# Mutating a minibinder against a Collinsella nucleotidyltransferase domain protein

The target is a polymerase beta nucleotidyltransferase domain-containing protein from Collinsella: MKYLVEDCDNPATPVHDYTEAKKVIRKVLSSYPSVRRAAIFGSFVRGEQKDSSDVDLLLQIDGNEDGEVMDIGFELVEGLGRDVDMLTTLNGAQSSFIESLKREGVRIFERPRSF

The starting design is a 93-residue minibinder: GVPRGSLPDAIRYMAEAAKTPEQISSLRDTLSRVLAAVEAIPPGQRVKSEEFVFELNPDEAFVITLPGRMTAPRKAYVIRLLRNKIRKLDEAQ

Structure prediction before any mutation:
Amino acid sequence: MKYLVEDCDNPATPVHDYTEAKKVIRKVLSSYPSVRRAAIFGSFVRGEQKDSSDVDLLLQIDGNEDGEVMDIGFELVEGLGRDVDMLTTLNGAQSSFIESLKREGVRIFERPRSF
Amino acid sequence: GVPRGSLPDAIRYMAEAAKTPEQISSLRDTLSRVLAAVEAIPPGQRVKSEEFVFELNPDEAFVITLPGRMTAPRKAYVIRLLRNKIRKLDEAQ
């Protein structure tokens, strides 16, 4: 509520679909200069999300300490009204997951490149 | 070297790697210990670096390292993340 699109004093209502999630995620990530890119994957991209579904997110973050990922996670949960499953690396990913991400992942946030 | 992934990365990849009932049970126990440790940290207090090890097999292990400063928002997110993953492991059994 205090970090997101102004609404009311009520706790954040769970986002229903990809479009609502994208708006919230872009707003939150815009305040973190270290975040270069982000992609949504999983049920929200496929339109298969249920009321209990997590939001799955892949983040590209430059030079951060582990704490910043947790700060981002907190704000996303508060804004989305849902659990958020974040990845910041594909190191350790099975090849089938990487193929799935290439096929279905949707880049929703990208910051201009630094020089 | 290049830093390893964050806590959410580690948990995701450990969950994907655990296949047998024994591995899944061991992962659940490990995450439960991490949860208890995080719950014990007063918000805003600096913690000493603490590592939790999940041994998948003799040749492969995962390490979880808690952030050096566990602010109230970070603590809240981490507790929520761990509880959610433990619940999903319980449902998969």
């Amino acid at each position: 509520m205090k970090y997101l699109v102004e609404d009311c004093d009520n706790p954040a209502t769970p986002v229903h679909d990809y479009t609502e999630a994208k708006k919230v995620i872009r707003k939150v990530l815009s305040s973190y200069p270290s975040v270069r890119r982000a992609a949504i994957f999983g049920s929200f991209v496929r339109g298969e999300q249920k009321d209990s579904s997590d939001v799955d997110l892949l983040l590209q973050i430059d030079g951060n300490e582990d704490g910043e990922v947790m700060d981002i996670g907190f704000e996303l949960v508060e804004g989305l009204g849902r659990d958020v499953d974040m990845l910041t690396t594909l190191n350790g990913a099975q090849s089938s997951f990487i193929e799935s991400l290439k096929r279905e992942g949707v880049r929703i946030f990208e910051r201009p490149r630094s020089f | 070297g290049v830093p390893r992934g964050s806590l959410p990365d580690a948990i995701r990849y450990m969950a994907e790697a655990a296949k047998t009932p024994e591995q899944i049970s061991s992962l659940r126990d490990t995450l439960s210990r991490v949860l208890a440790a995080v719950e014990a940290i007063p918000p805003g207090q600096r913690v000493k670096s603490e590592e939790f090890v999940f041994e998948l097999n003799p040749d492969e292990a995962f390490v979880i390292t808690l952030p050096g400063r566990m602010t109230a928002p970070r603590k809240a997110y981490v507790i929520r993340l761990l509880r959610n993953k433990i619940r999903k492991l319980d449902e998969a059994q």

The site centres on a hydrophobic surface formed by the target's helical residues V69, M70, F74 and V77 and its strand residues M86 and L87. Target aspartates D54, D56, D71, D83 and D85 add negative charge. The starting binder meets this surface mainly through helices 1 and 3.

All structures and binding effects here are computed, not measured. Each round compares a variant with the parent sequence, the best design up to that point.

## Round 1: P67K

Predicted affinity decreases with P67K. Binder P67 sits in a loop and rests against target M70, whereas the lysine finds no lasting partner. Binder L7 also loses its contact with that methionine, while binder R12 gains one with target F97. Less nonpolar cover for the methionine could be a cost, but the contacts alone do not establish the cause. The starting design remains the parent sequence.

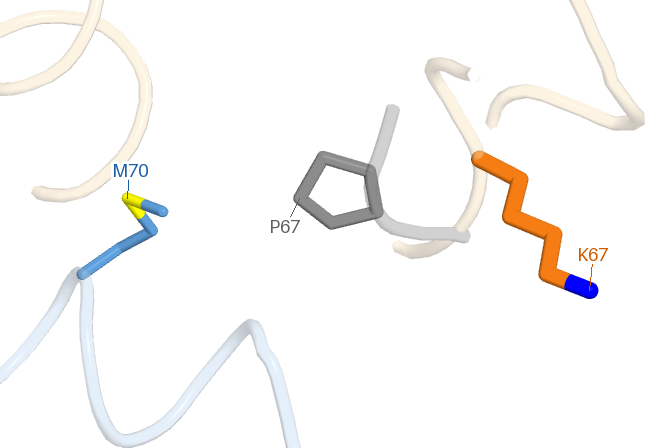
P67K beside target M70, with the old side chain in gray, the new one in orange and the target in blue. Throughout, dashed lines are the polar contacts of just the one model drawn; the discussion ignores those that don't recur across predictions.

## Round 2: P3Y/M14A

The predicted effect of P3Y/M14A is positive. In the binder's first strand, P3 has no stable target contact, but Y3 lies against target loop residues N91 and G92 and hydrogen bonds to the N91 backbone. Position 14, in helix 1, engages the target neither before nor after. Binder D9 gives up a hydrogen bond to the backbone of target T89.

Tyrosine suits an exposed loop because it offers both a flat packing surface and hydrogen bonding. M14A could also act through the binder's own structure, so the credit belongs to the pair. Both mutations enter the parent sequence.

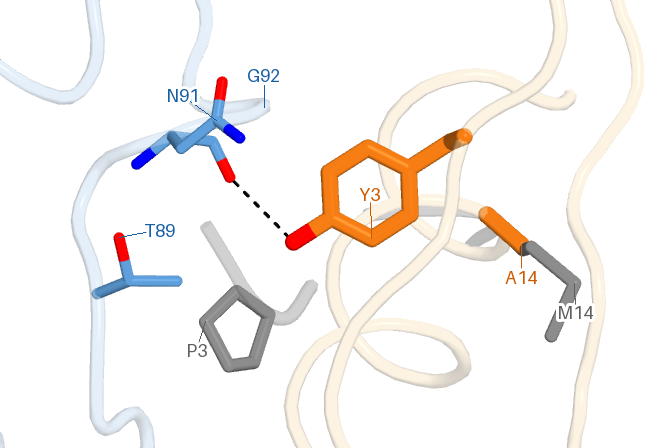
P3Y/M14A with target T89, N91 and G92, the old binder superimposed on the new pose.

## Round 3: S32A

S32A leaves predicted affinity essentially unchanged. Neither serine nor alanine at this helix 2 position makes a persistent contact with the target. Alanine generally favors helices, but any such advantage does not register here, and the parent sequence keeps S32.

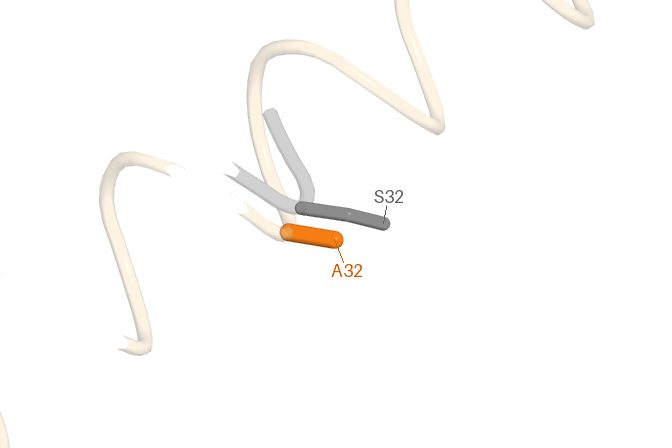
S32A, with no target residue near enough to be drawn.

## Round 4: P67K

On the parent sequence carrying P3Y/M14A, P67K increases predicted affinity. As in round 1, replacing the loop proline removes its contact with target M70, binder L7 loses the same partner, and the lysine settles on no target residue.

The same losses thus accompany opposite outcomes and do not explain the gain. The comparison suggests that a mutation's effect can depend on the sequence around it. This time K67 is carried forward.

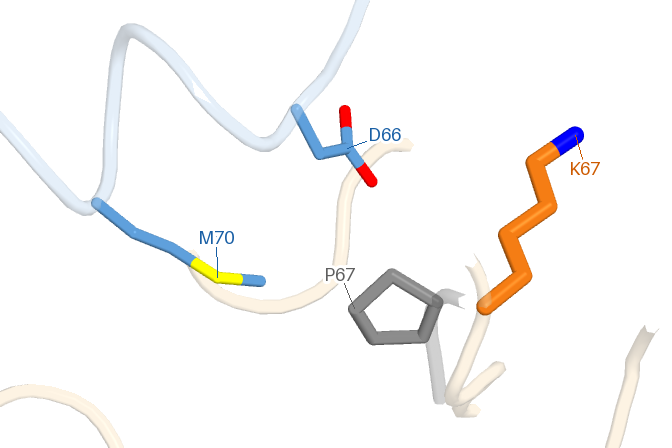
P67K with target D66 and M70.

## Round 5: P8V

With P8V, predicted affinity increases. The proline in binder helix 1 only grazes target V69 and M86, while valine packs against both. Its branched, nonpolar side chain probably fits the space between the target's helix and strand more fully. V8 joins the parent sequence.

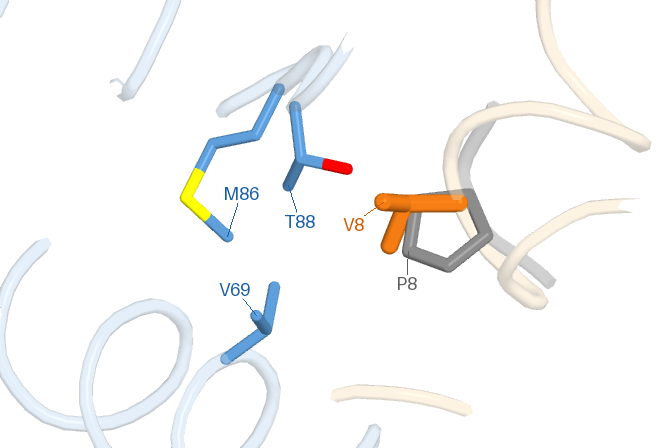
P8V among target V69, M86 and T88.

## Round 6: A40I

The predicted effect of A40I is neutral. From helix 2, the alanine brushes target M1 and Y3, and isoleucine makes similarly faint contact with target M1 and K2. The extra hydrophobic bulk apparently finds no pocket at the target's N-terminus, and the mutation is not kept.

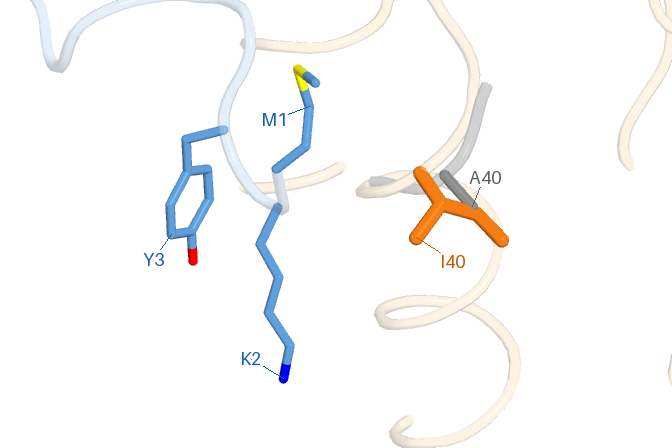
A40I near target M1, K2 and Y3.

## Round 7: R12I/K85E

Predicted affinity decreases sharply with R12I/K85E. In the parent sequence, R12 of helix 1 lies against target F41, D85 and L87 and forms salt bridges with target D56 and D85. Binder K85, in helix 3, also pairs with target D85.

The variant cannot be placed reliably on the target, so its contacts are unknown. Isoleucine removes one positive charge and glutamate reverses another, which plausibly turns attraction to the acidic patch into repulsion. The share due to each mutation is unresolved, and both are discarded.

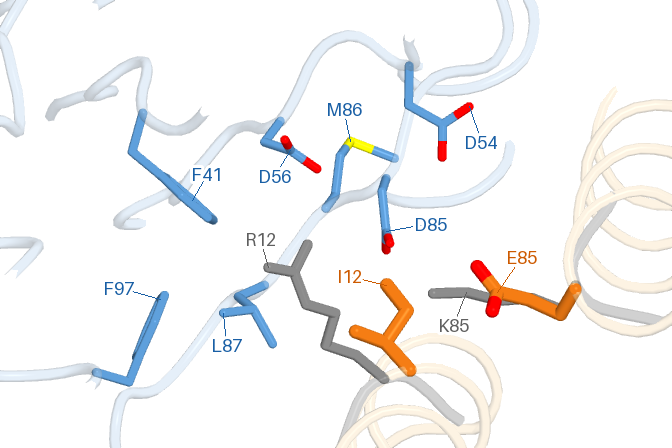
R12I/K85E superimposed on the earlier design's pose, with target residues including F41, D56, D85 and L87.

## Round 8: V8L

V8L makes no appreciable difference to predicted affinity. Valine in helix 1 touches both target V69 and M86, whereas leucine retains only M86. The position seems to tolerate a longer aliphatic side chain without profiting from it, so V8 stays.

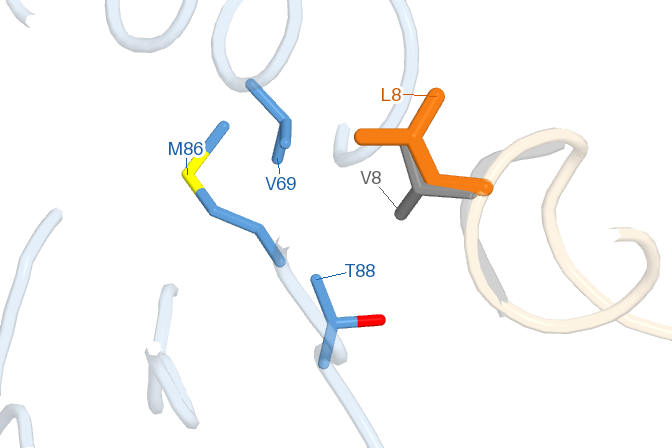
V8L with target V69, M86 and T88.

## Round 9: P42S/V78Y

P42S/V78Y has a strongly negative predicted effect. Binder loop residue P42 leans on target Y3, and serine loses that contact. Nearby, binder E39 loses its salt bridge to target K2 and its backbone hydrogen bond to target Y3. In helix 3, position 78 contacts target M70 as either valine or tyrosine, while binder V8 trades target V69 for M70.

The bulky tyrosine may crowd the methionine and shift the packing, or the loop change may matter; this round cannot separate them. The parent sequence is retained.

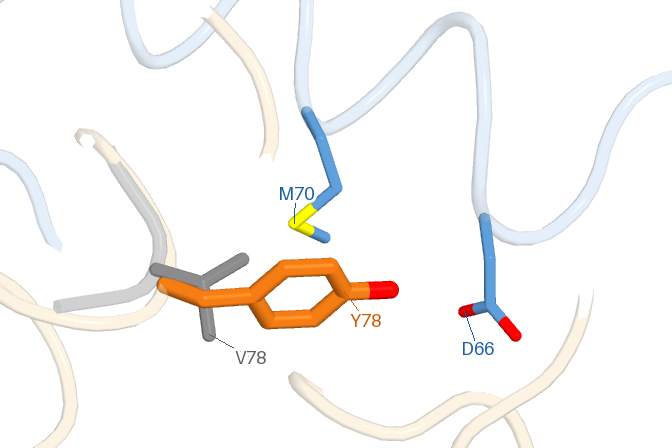
V78Y with target D66 and M70.

## Round 10: Y13R/M70Y

Predicted affinity holds steady with Y13R/M70Y. In helix 1, arginine preserves the tyrosine's packing against target L87, G92 and A93, but hydrogen bonds to the backbone of target N91 instead of T89. The binder's own M70, in a loop, touches target M70, as does the tyrosine replacing it.

Elsewhere, binder D9 regains its hydrogen bond to the target T89 backbone, and binder Y3 stops packing against target N91. The new residues appear to do much the same work as the old, and neither is adopted.

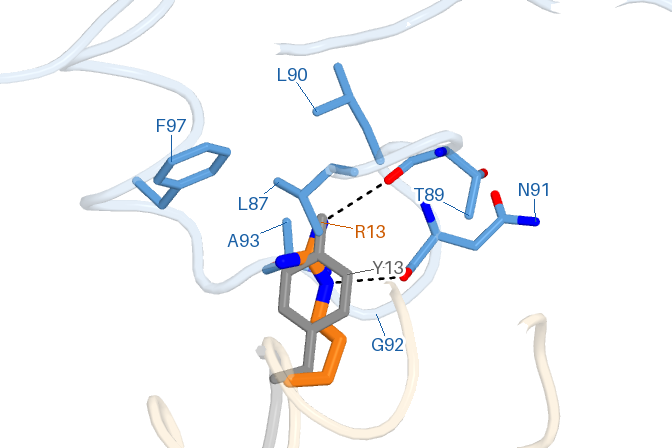
Y13R with target residues including L87, T89, N91, G92 and A93.

## Round 11: R87Y

For R87Y, the predicted effect is negligible. This helix 3 arginine forms a salt bridge with target D83 in the starting design, but only skims it in the current parent sequence. Tyrosine makes no lasting contact, and there is probably little left to lose. R87 remains.

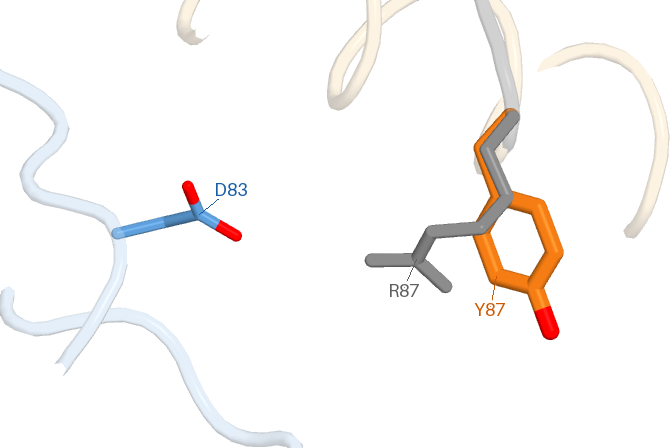
R87Y near target D83.

## Round 12: E39H/A76M

E39H/A76M leaves predicted affinity about where it is. In helix 2, histidine loses the glutamate's packing and salt bridge with target K2 and its backbone hydrogen bond with target Y3. Binder P42 also leaves that tyrosine. In helix 3, methionine keeps the alanine's contact with target F74 and reaches target C8 as well.

A gain may offset a loss, or both changes may simply be minor. Neither is carried forward.

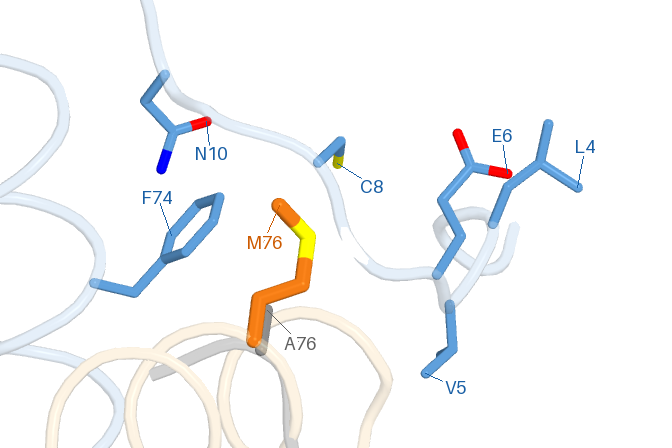
A76M with target C8, F74 and neighboring residues.

## Round 13: P42D

Little change in predicted affinity follows from P42D. The aspartate lacks the loop proline's contact with target Y3, binder P43 loses the same partner, and binder E39 no longer bonds to target K2 or Y3.

These N-terminal contacts therefore look dispensable. That casts suspicion on V78Y in round 9, although serine is not aspartate and V78Y is not tested alone. The parent sequence keeps P42.

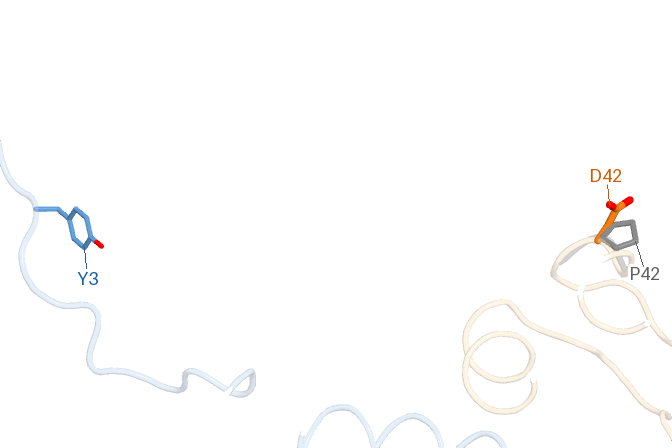
P42D beside target Y3.

## Round 14: P43V

P43V is neutral in its predicted effect. The loop proline rests on target Y3, while valine has no consistent partner. Binder E39 again loses its bonds to target K2 and Y3, and binder L7 loses a backbone hydrogen bond to target D66. Such contacts may be worth little because water can satisfy the same polar groups. The mutation is set aside.

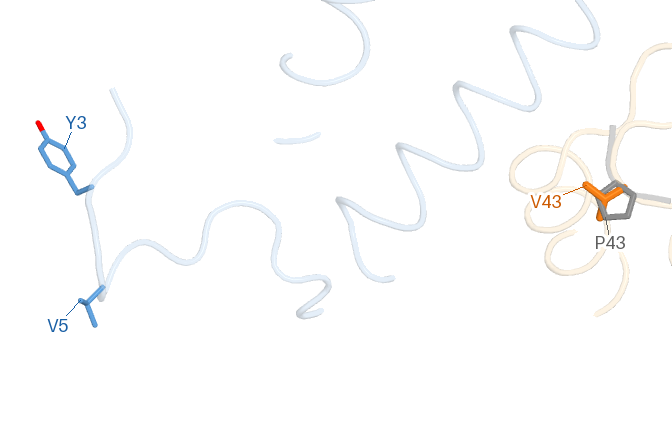
P43V with target Y3 and V5.

## Round 15: E39P

Predicted affinity is much the same after E39P. Proline has neither a charge nor a backbone NH, and this helix 2 position loses all its contacts with target K2 and Y3. Binder P42 and P43 also release target Y3, and the bond from binder L7 to target D66 disappears. Even direct removal of the glutamate is tolerated, supporting a minor role for this patch. The parent sequence stands.

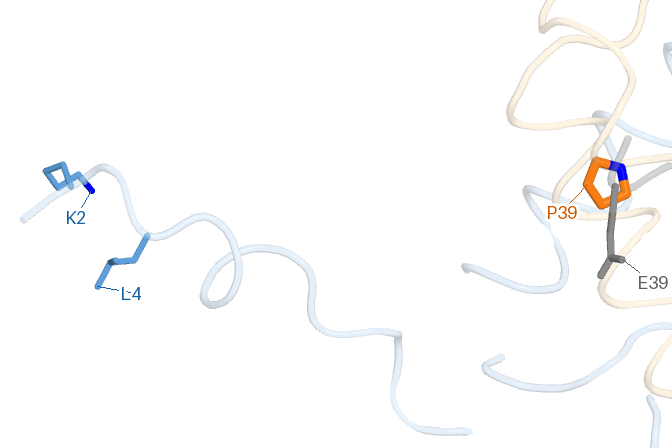
E39P near target K2 and L4.

## Round 16: R74H

The predicted effect of R74H is negative. From helix 3, arginine lies along target G67, M70 and D71, hydrogen bonds to the G67 backbone and forms a salt bridge with D71. Histidine keeps only the methionine contact. Binder L7 and V8 now touch target M70, but binder M70 no longer does, and L7 loses its bond to target D66.

Shorter and mostly uncharged at neutral pH, histidine probably cannot replace arginine's polar interactions. R74 is retained.

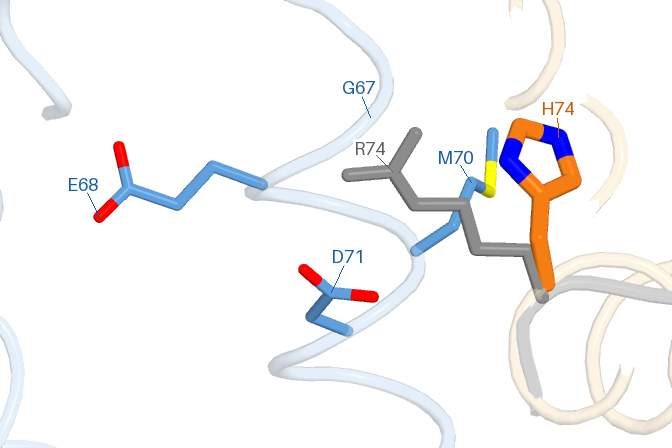
R74H with target G67, E68, M70 and D71.

## What the target wants from a binder

The best design is the parent sequence established in round 5, P3Y/P8V/M14A/P67K, which shows a large increase in predicted affinity over the start: GVYRGSLVDAIRYAAEAAKTPEQISSLRDTLSRVLAAVEAIPPGQRVKSEEFVFELNPDEAFVITLKGRMTAPRKAYVIRLLRNKIRKLDEAQ

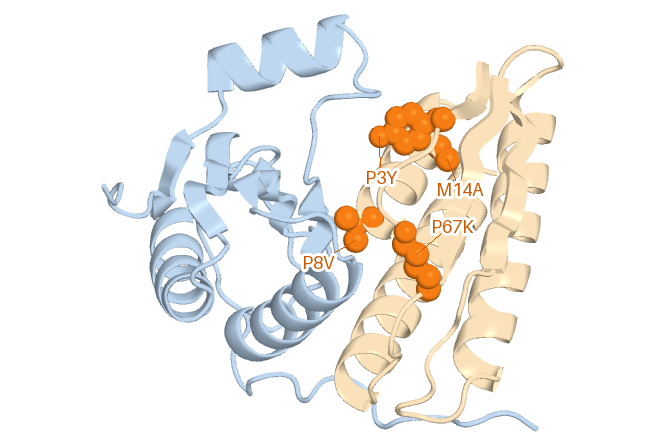
The final complex, with the target in pale blue, the binder in pale orange and the P3Y/P8V/M14A/P67K side chains as orange spheres.

The predictions favor positive side chains facing the target's aspartates. Binder R74 pairs with target D71, while binder R12 and K85, tested only together, cover target D56 and D85. Binder R80, R83 and K88 form further modelled salt bridges that remain untested.

At the hydrophobic centre, they favor an aliphatic residue such as valine at binder position 8, against target V69 and M86. Binder Y77 spans target M70, F74, V77 and M86, and binder D9 hydrogen bonds to target T88, though neither is varied. The target's 89–93 loop appears to suit large, hydrogen-bonding residues at binder positions 3 and 13, with Y3 favored alongside A14. K67 helps only in the background containing that pair.

The predictions argue against removing or reversing the central positive charges and, less certainly, against a bulky aromatic at binder position 78. Contacts from binder positions 39–43 to the target's N-terminus can be lost at little predicted cost.